# Design review: a minibinder against an HxlR-type helix-turn-helix protein

A glutamate on one of the target's helices lay at the centre of this site, where both helices of the starting binder's interface reached it. The target was an HTH hxlR-type domain-containing protein from Paracoccaceae, and the binder was a minibinder of 84 residues.

Target sequence: MLYTYRNRNSDCPYEMALGLVSKRWKPRILAILSEQTLRYGDLKDALEGVSDKVLTGALDDLTRDGLISRTAFAVIPPRVEYALTPQGETLLEALEPLANWAKQENGR

Starting binder: SDEREILIRRLNNEIEMLRSFAGRKAVESRLKRAKRRISKLLDMAEELGEDVSEEREVLEGLTKEKIREMIRMIEDLIRRLEAQ

Modelled complex:
């Protein structure tokens, strides 16, 4: 059986789901945006050590996959913001048992 | 103003998120995150001169059953912001 999400498909649902967040910064971006809508610069500050190239690529991927939204305001100077979408919220929620597993392994 | 336009867009995004709560699993974690996001938006509205005390009361007691009430209050806030 093939599992489909947008333009992606796989016969393994674990590979499908994990593939959406497999690059290093993607889960952190989802978690940060679950707390508030942020500008690019705010995201870069929260993700210490990320390069512009890597951050831009991750945001583009997450936007293409419908997990976050990008809003460009017609203001001066131009302002771009990123927000978690409802689909991104459900994926982040699905990741919580995995995150809790990691917390418990560290004596929590 | 630019800050008012930004706030209105963020409030509309939050309405979309609240409407998506028709899903059932892990409603508690979604509600907690929504409460934190909405609280920050109400702070912005206060800085713009709005009295949001009623919105904060509903937010503090927010449950799945009160999501539609919260949406209506946010819609009212948007209308007040647009009237300025």
């Amino acid at each position: 059986m093939l599992y489909t999400y947008r333009n992606r498909n796989s016969d393994c649902p674990y590979e499908m789901a994990l593939g959406l967040v497999s690059k290093r910064w993607k889960p952190r971006i989802l978690a940060i945006l679950s707390e508030q809508t942020l500008r690019y610069g705010d995201l870069k500050d929260a993700l210490e050590g990320v390069s512009d190239k890597v951050l831009t690529g991750a945001l583009d991927d997450l936007t293409r996959d419908g997990l976050i939204s990008r809003t460009a305001f017609a203001v001066i100077p131009p302002r771009v913001e990123y927000a978690l979408t409802p689909q991104g919220e459900t994926l982040l929620e699905a990741l919580e048992p995995l995150a809790n597993w990691a917390k418990q392994e560290n004596g929590r | 103003s630019d800050e008012r336009e930004i706030l209105i867009r963020r409030l509309n995004n939050e309405i979309e998120m609240l409407r998506s709560f028709a899903g059932r699993k892990a409603v508690e974690s979604r509600l907690k995150r929504a409460k934190r996001r909405i609280s920050k938006l109400l702070d912005m509205a206060e800085e713009l001169g709005e009295d949001v005390s009623e919105e904060r009361e509903v937010l503090e007691g927010l449950t799945k059953e009160k999501i539609r009430e919260m949406i209506r209050m946010i819609e009212d806030l948007i209308r007040r912001l647009e009237a300025q």

That glutamate was the target's E89. The binder's first helix ran from the target's strand residues T71, F73, R79 and E81 toward P86 and E89. Its second helix presented basic side chains to the target's S34, E35 and Q36 and to the acidic row of E89, E93 and E96.

Every statement about binding here rests on a computed assessment of a modelled structure, and nothing was measured. Each variant was compared with the parent sequence, meaning the best design up to that point.

## The charged contacts of both helices

The first variant carried R10→S + K25→Y, and its predicted hold on the target was looser. In the parent sequence, the binder's R10, on the first helix, formed a salt bridge with the target's E81 and rested against T37, despite the like charge of the target's R79 nearby. The binder's K25 sat in a loop and made no lasting contact. The variant could not be placed on the target with confidence, and this comparison could not separate the two mutations.

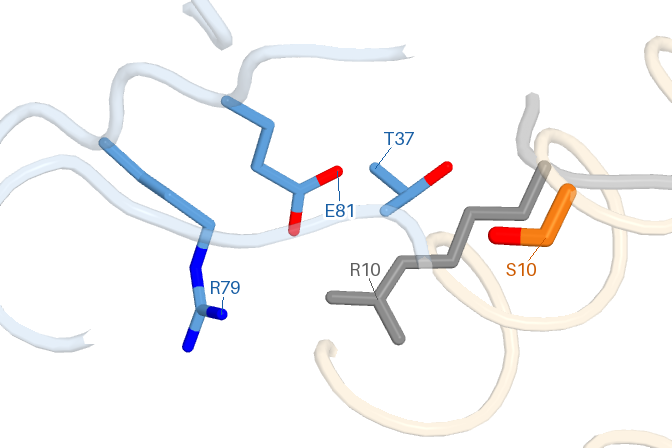
The binder's R10→S is shown with the old side chain in gray, the new one in orange, and target residues T37, R79 and E81 in blue. Dashes in these pictures mark polar contacts in a single prediction; the discussion ignores those that don't recur across predictions.

The R10→S mutation alone seemed to hurt predicted binding. Again no reliable bound arrangement emerged, so the loop mutation was not needed for a loss. Serine is short and uncharged, and the likely cost was the salt bridge to the target's E81, which apparently outweighed any repulsion from R79.

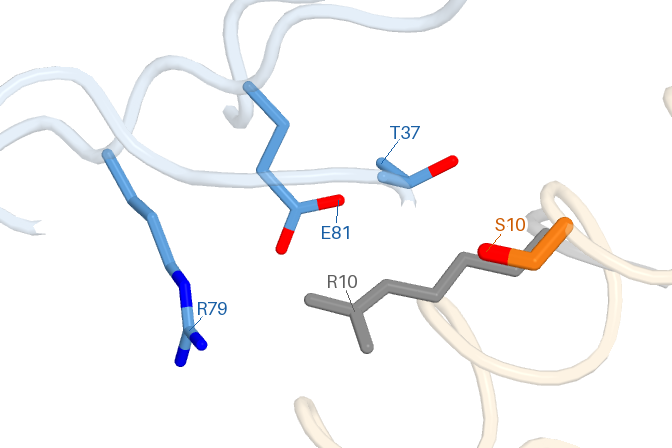
The binder's R10→S is shown beside target residues T37, R79 and E81.

As for R37→D, the binder ended up with worse predicted binding. From the second helix, the binder's R37 had hydrogen-bonded to the backbone of the target's S34, lain along S34, E35 and Q36, and paired with E89. The variant's position on the target was uncertain. Aspartate would bring a short, negative side chain near the target's E35 and E89, plausibly giving up both reach and attraction. The starting design remained the parent sequence.

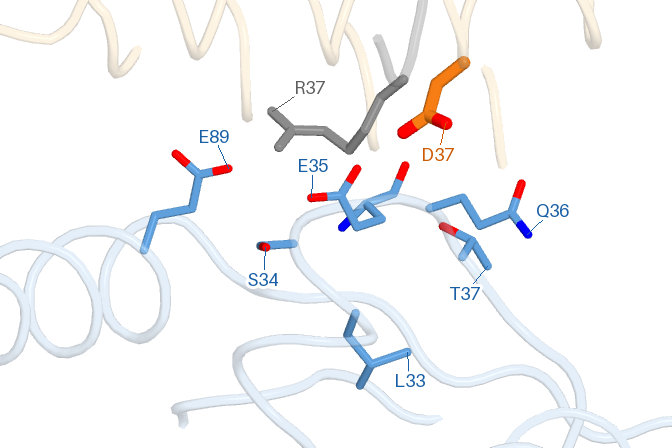
The binder's R37→D is shown with target residues L33 through T37 and E89.

## The target's acidic helix

Carrying R30→M, the binder formed a modelled interaction far stronger than that of the parent sequence. The binder's R30, on the second helix, had leaned on the target's E89 and E93 and made a salt bridge with E93. Methionine gave up that bridge, kept the packing and also reached the target's T90.

Nearby binder residues gained contacts too: F21 met the target's E89, R24 met T90, and R33 took up a salt bridge with E93. One reading is that a flexible, neutral side chain fitted this surface better and eased crowding among the binder's arginines, leaving R33 to supply the charge. R30→M was carried forward.

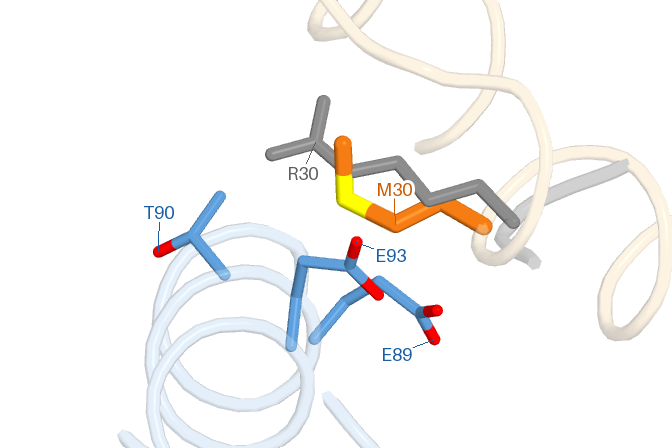
The binder's R30→M is shown against target residues E89, T90 and E93.

Carrying F21→T + R33→V, the design was expected to be a far weaker binder than the parent sequence. The binder's F21, on the first helix, had rested on the target's E89, while its R33, on the second, bridged to E89 and E93 and touched L92. No dependable complex was obtained. Both replacements are short and branched near the backbone, so lost aromatic packing, lost charge pairing or less stable helices could each have contributed.

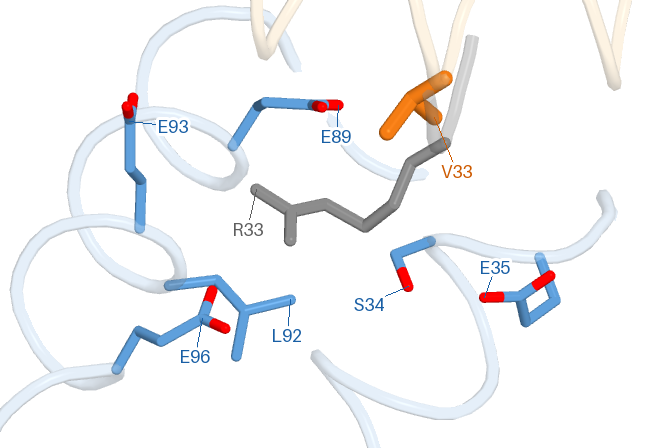
The binder's R33→V is shown with target residues S34, E35, E89, L92, E93 and E96.

## Along the binder's first helix

With R9→A in place, predicted binding stayed about level. The binder's R9 had hydrogen-bonded to the target's T71 and lain against T71 and F73, whereas alanine kept only the contact with F73. Elsewhere, the binder's R10 and K40 stopped packing against the target's T37 and Q36, respectively. The arginine's hydrogen bond therefore appeared to offer little net benefit, as is common for polar contacts that compete with water. The mutation was not adopted.

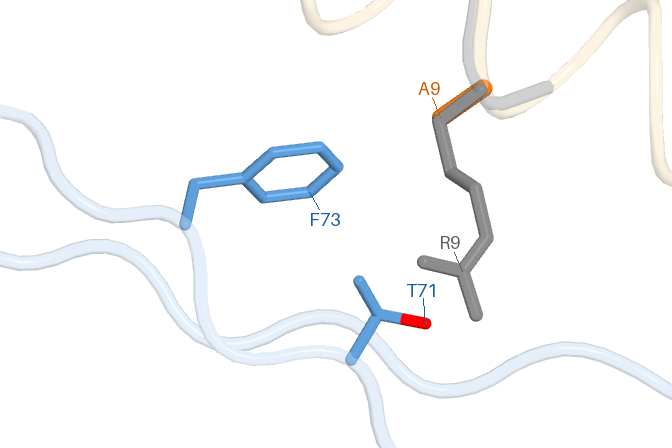
The binder's R9→A is shown beside target residues T71 and F73.

The next change was M17→E + R24→Q, and the computed hold on the target was much looser. The binder's M17 had lain across the target's T85, P86 and E89, and its loop residue R24 had touched T90. The model gave no trustworthy placement for the variant. A glutamate in place of methionine would set a negative charge against the target's E89, a plausible penalty, although the loop mutation may have shared the blame.

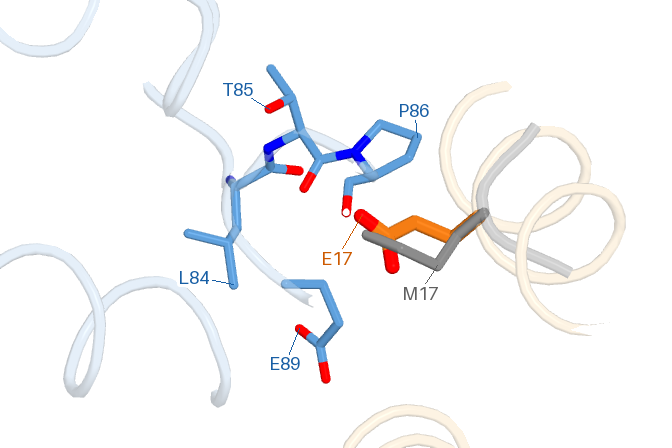
The binder's M17→E is shown with target residues L84, T85, P86 and E89.

## The middle of the binder's second helix

The R33→P mutation seemed to hurt predicted binding badly. The binder's R33 had paired with the target's E89 and E93 and packed against L92, but proline only grazed S34 and E89. The binder's R10 also lost its contact with the target's T37. Proline removes the positive charge and lacks the amide hydrogen that a helix uses for backbone bonding, so it may have harmed both the interface and the helix.

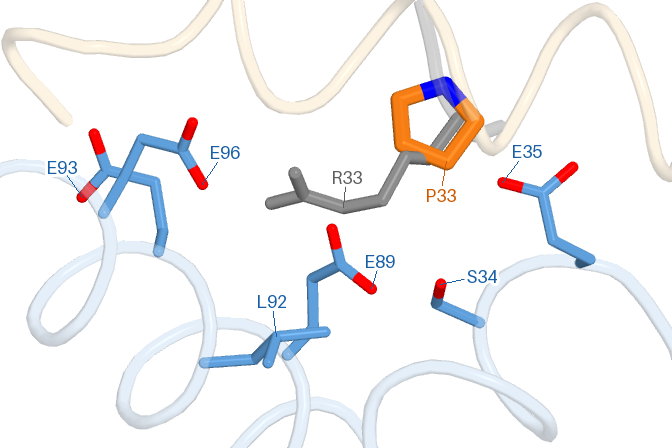
The binder's R33→P is shown among target residues S34, E35, E89, L92, E93 and E96.

As for R37→P, the binder was predicted to end up binding far worse. No convincing complex remained to show what replaced the arginine's contacts with the target's S34, E35, Q36 and E89. Like aspartate at this position, proline could supply neither the side-chain hydrogen bond to S34 nor the salt bridge. That shared deficit was a likely cause, with helix distortion a possible further cost.

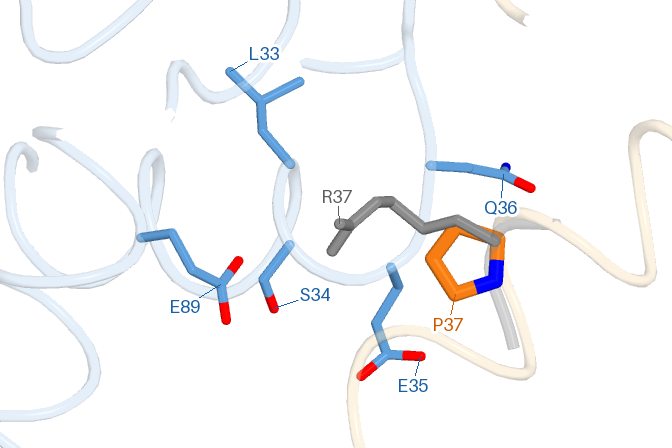
The binder's R37→P is shown with the variant laid onto the earlier design's pose, near target residues L33 through Q36 and E89.

## The target's strands

Carrying I6→W, the binder made a computed interaction far weaker than that of the parent sequence. The binder's I6, early in the first helix, had sat against the target's F73 and R79. Tryptophan kept both and added packing and a hydrogen bond with E81. However, the binder's D2 came away from the target's V75, and its R9 lost the hydrogen bond to T71. The bulky ring may have shifted this end of the helix, a reminder that extra local contacts need not improve the whole fit.

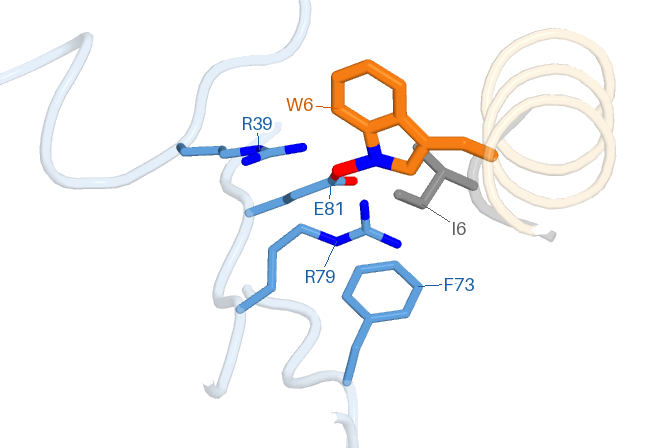
The binder's I6→W is shown with target residues R39, F73, R79 and E81.

## The target surface from T85 to E93

Carrying F21→V + S29→T, the design was predicted to be a much weaker binder than the parent sequence. The binder's F21 had covered part of the target's E89, and its S29, on the second helix, had hydrogen-bonded to E93. The variant's docking was left unresolved. Valine has less reach than phenylalanine, and threonine keeps a hydroxyl but adds a branch that helices accommodate less readily. Either could have mattered.

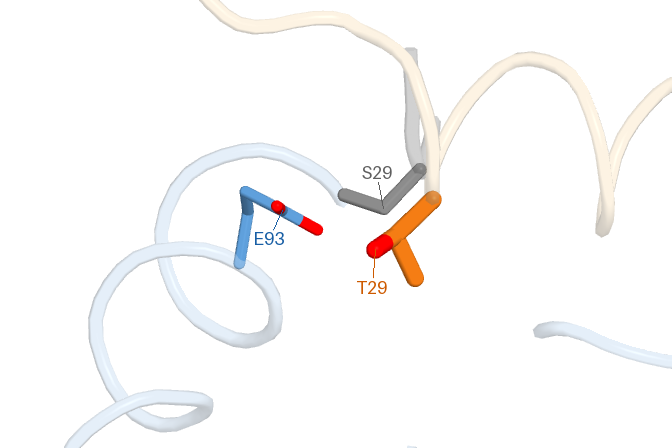
The binder's S29→T is shown beside target residue E93.

With E16→D + M17→F in place, predicted binding fell sharply. These neighbours on the binder's first helix had both touched the target's P86, with M17 extending to T85 and E89. The variant had no well-defined position on the target. A rigid ring may have failed to follow a surface that flexible methionine could, while aspartate is shorter than glutamate and less favourable in a helix. Their separate effects remained unknown.

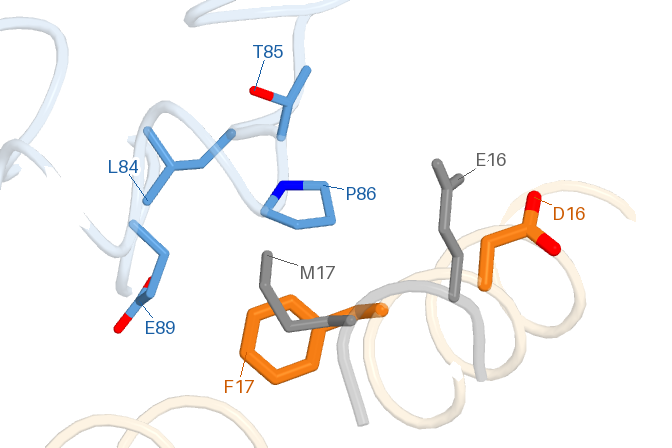
The binder's E16→D + M17→F is shown with target residues L84, T85, P86 and E89.

Under R10→A + M17→E, the binder's modelled grip on the target was far looser. The mutations removed the arginine that paired with the target's E81 and the methionine that lay over T85, P86 and E89, and no credible bound structure resulted. The loss agreed with the earlier cost of shortening the binder's R10. M17→E again came with another mutation, so its own share could not be assigned.

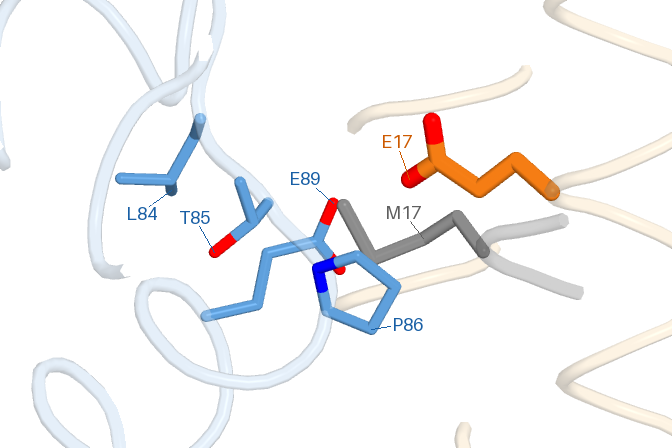
The binder's M17→E is shown facing target residues L84, T85, P86 and E89.

The R24→K mutation seemed to do little to predicted binding. The binder's loop arginine had rested on the target's T90, which lysine only brushed, and the binder's K40 no longer packed against the target's Q36. Close packing from position 24 thus appeared dispensable, at least while the positive charge was retained. The parent sequence stayed as it was.

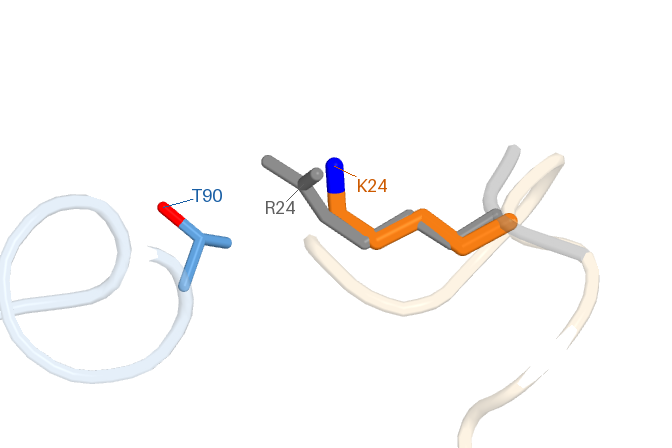
The binder's R24→K is shown next to target residue T90.

As for R33→V alone, the binder ended up with far worse computed binding. The parent's R33 had made salt bridges with the target's E89 and E93 and touched L92, and the valine variant could not be positioned reliably. This mutation was therefore enough for a large loss without F21→T. Since valine and proline both fared badly, the simplest inference was that the position needed a long, positive side chain, though both also suit helices poorly.

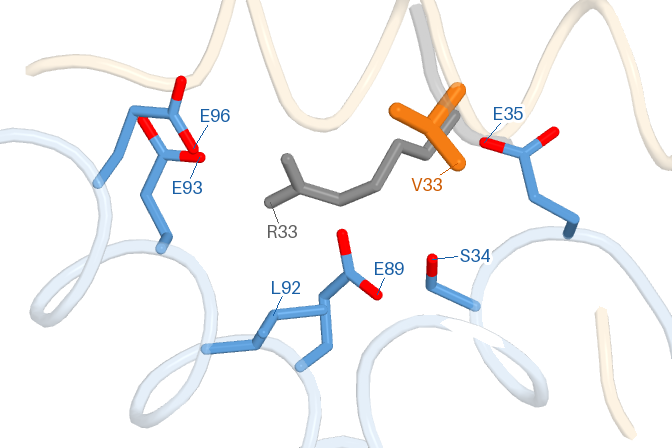
The binder's R33→V is shown opposite target residues S34, E35, E89, L92, E93 and E96.

## The patch around the target's F73

Carrying E5→I + R9→H, the binder formed a predicted interaction stronger than that of the parent sequence. On the first helix, the binder's E5 had packed against the target's F73, whereas isoleucine made only glancing contact with F73 and V75. Histidine preserved the arginine's hydrogen bond to the target's T71 and its packing with T71 and F73. The binder's R10 lost contact with the target's T37.

These contacts did not explain the gain. Less charge beside an aromatic and aliphatic patch may have helped, but neither mutation was tested alone. Both were carried forward alongside R30→M.

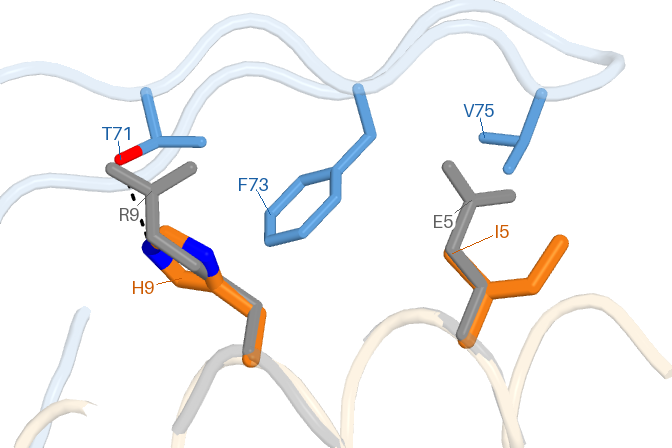
The binder's E5→I + R9→H is shown with target residues T71, F73 and V75.

## The binder's loop and flanking helices

Carrying R24→K + M30→F, the design was expected to bind about as well as the parent sequence. The binder's K24 made no steady contact where arginine had touched the target's T90. Its M30 had packed against the target's E89, T90 and E93, while F30 packed against E89 and made a backbone hydrogen bond to E93.

Elsewhere, the binder's R10, F21 and R36 gained packing with the target's T37, T90 and E35, respectively, and its R37 lost packing with Q36. The gains and losses may have balanced, suggesting that position 30 could accept another large nonpolar residue. Neither mutation was kept.

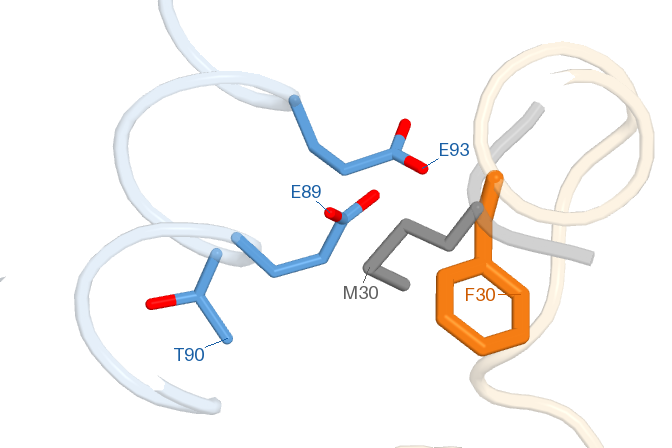
The binder's M30→F is shown against target residues E89, T90 and E93.

With E16→D + R37→L in place, modelled binding fell steeply. The binder's D16 only skimmed the target's P86, on which glutamate had rested. Its L37 still lay against the target's E35 and Q36 but lost the arginine's hydrogen bond and packing with S34 and its salt bridge with E89. The binder's R33 also came off the target's L92. Together with the other replacements of R37, this suggested that packing alone could not substitute for its polar contacts, although E16→D may have contributed.

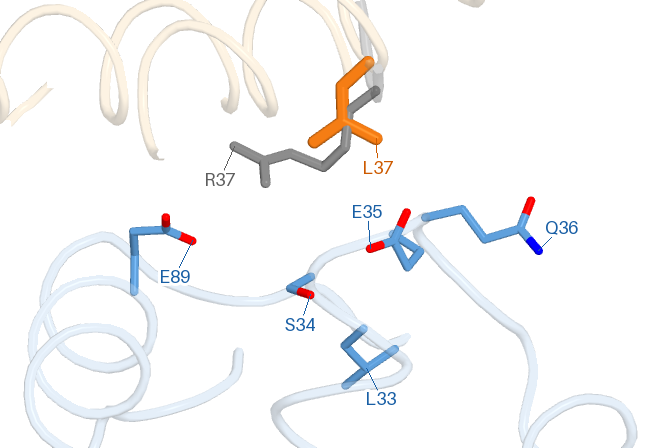
The binder's R37→L is shown with target residues L33 through Q36 and E89.

The next mutation was A26→N, and the predicted hold on the target was tighter. The binder's A26, in the loop, had no consistent contact with the target, and asparagine only just reached the target's E93. So faint a contact did not account for the improvement. Asparagine often suits turns and may have steadied the loop, but that remained conjecture. The mutation was kept.

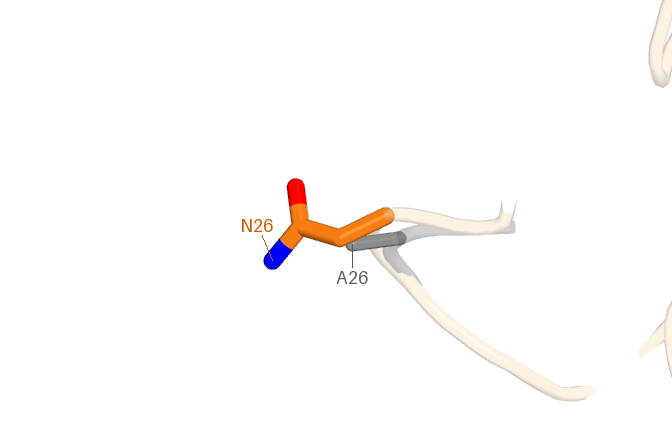
The binder's A26→N is shown with no target residue close enough to be drawn.

## The whole interface

The best design overall carried E5→I + R9→H + A26→N + R30→M. It was predicted to bind far better than the starting design, and its interface was modelled with confidence.

Final binder: SDERIILIHRLNNEIEMLRSFAGRKNVESMLKRAKRRISKLLDMAEELGEDVSEEREVLEGLTKEKIREMIRMIEDLIRRLEAQ

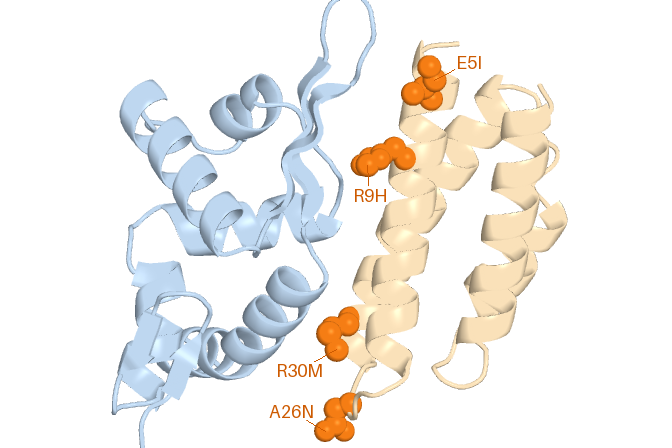
The whole final complex is shown with the target in pale blue, the binder in pale orange and the side chains that differ from the start as orange spheres.

The predictions favored long, positive side chains at three binder positions: R10 facing the target's E81, R33 between E89 and E93, and R37 linking E89 to the backbone of S34. At binder position 30 they preferred a nonpolar residue despite the acidic surroundings. Methionine there gave the largest gain, and phenylalanine was tolerated alongside R24→K.

Near the target's F73, the predictions favored isoleucine over tryptophan at binder position 6, and I5 with H9 as a pair. Position 9 also tolerated alanine. In the binder's loop, position 24 accepted lysine, and asparagine was preferred to alanine at 26. The binder's E16, M17, F21 and S29 lined the target surface from T85 to E93 and looked worth retaining, although they were changed only in double mutants.

The predictions argued against shortening the binder's arginines at 10, 33 and 37, placing proline in the middle of its second helix, or crowding position 6. They also disfavored acidic side chains facing the target's E89, clearly at binder position 37 and more tentatively at 17.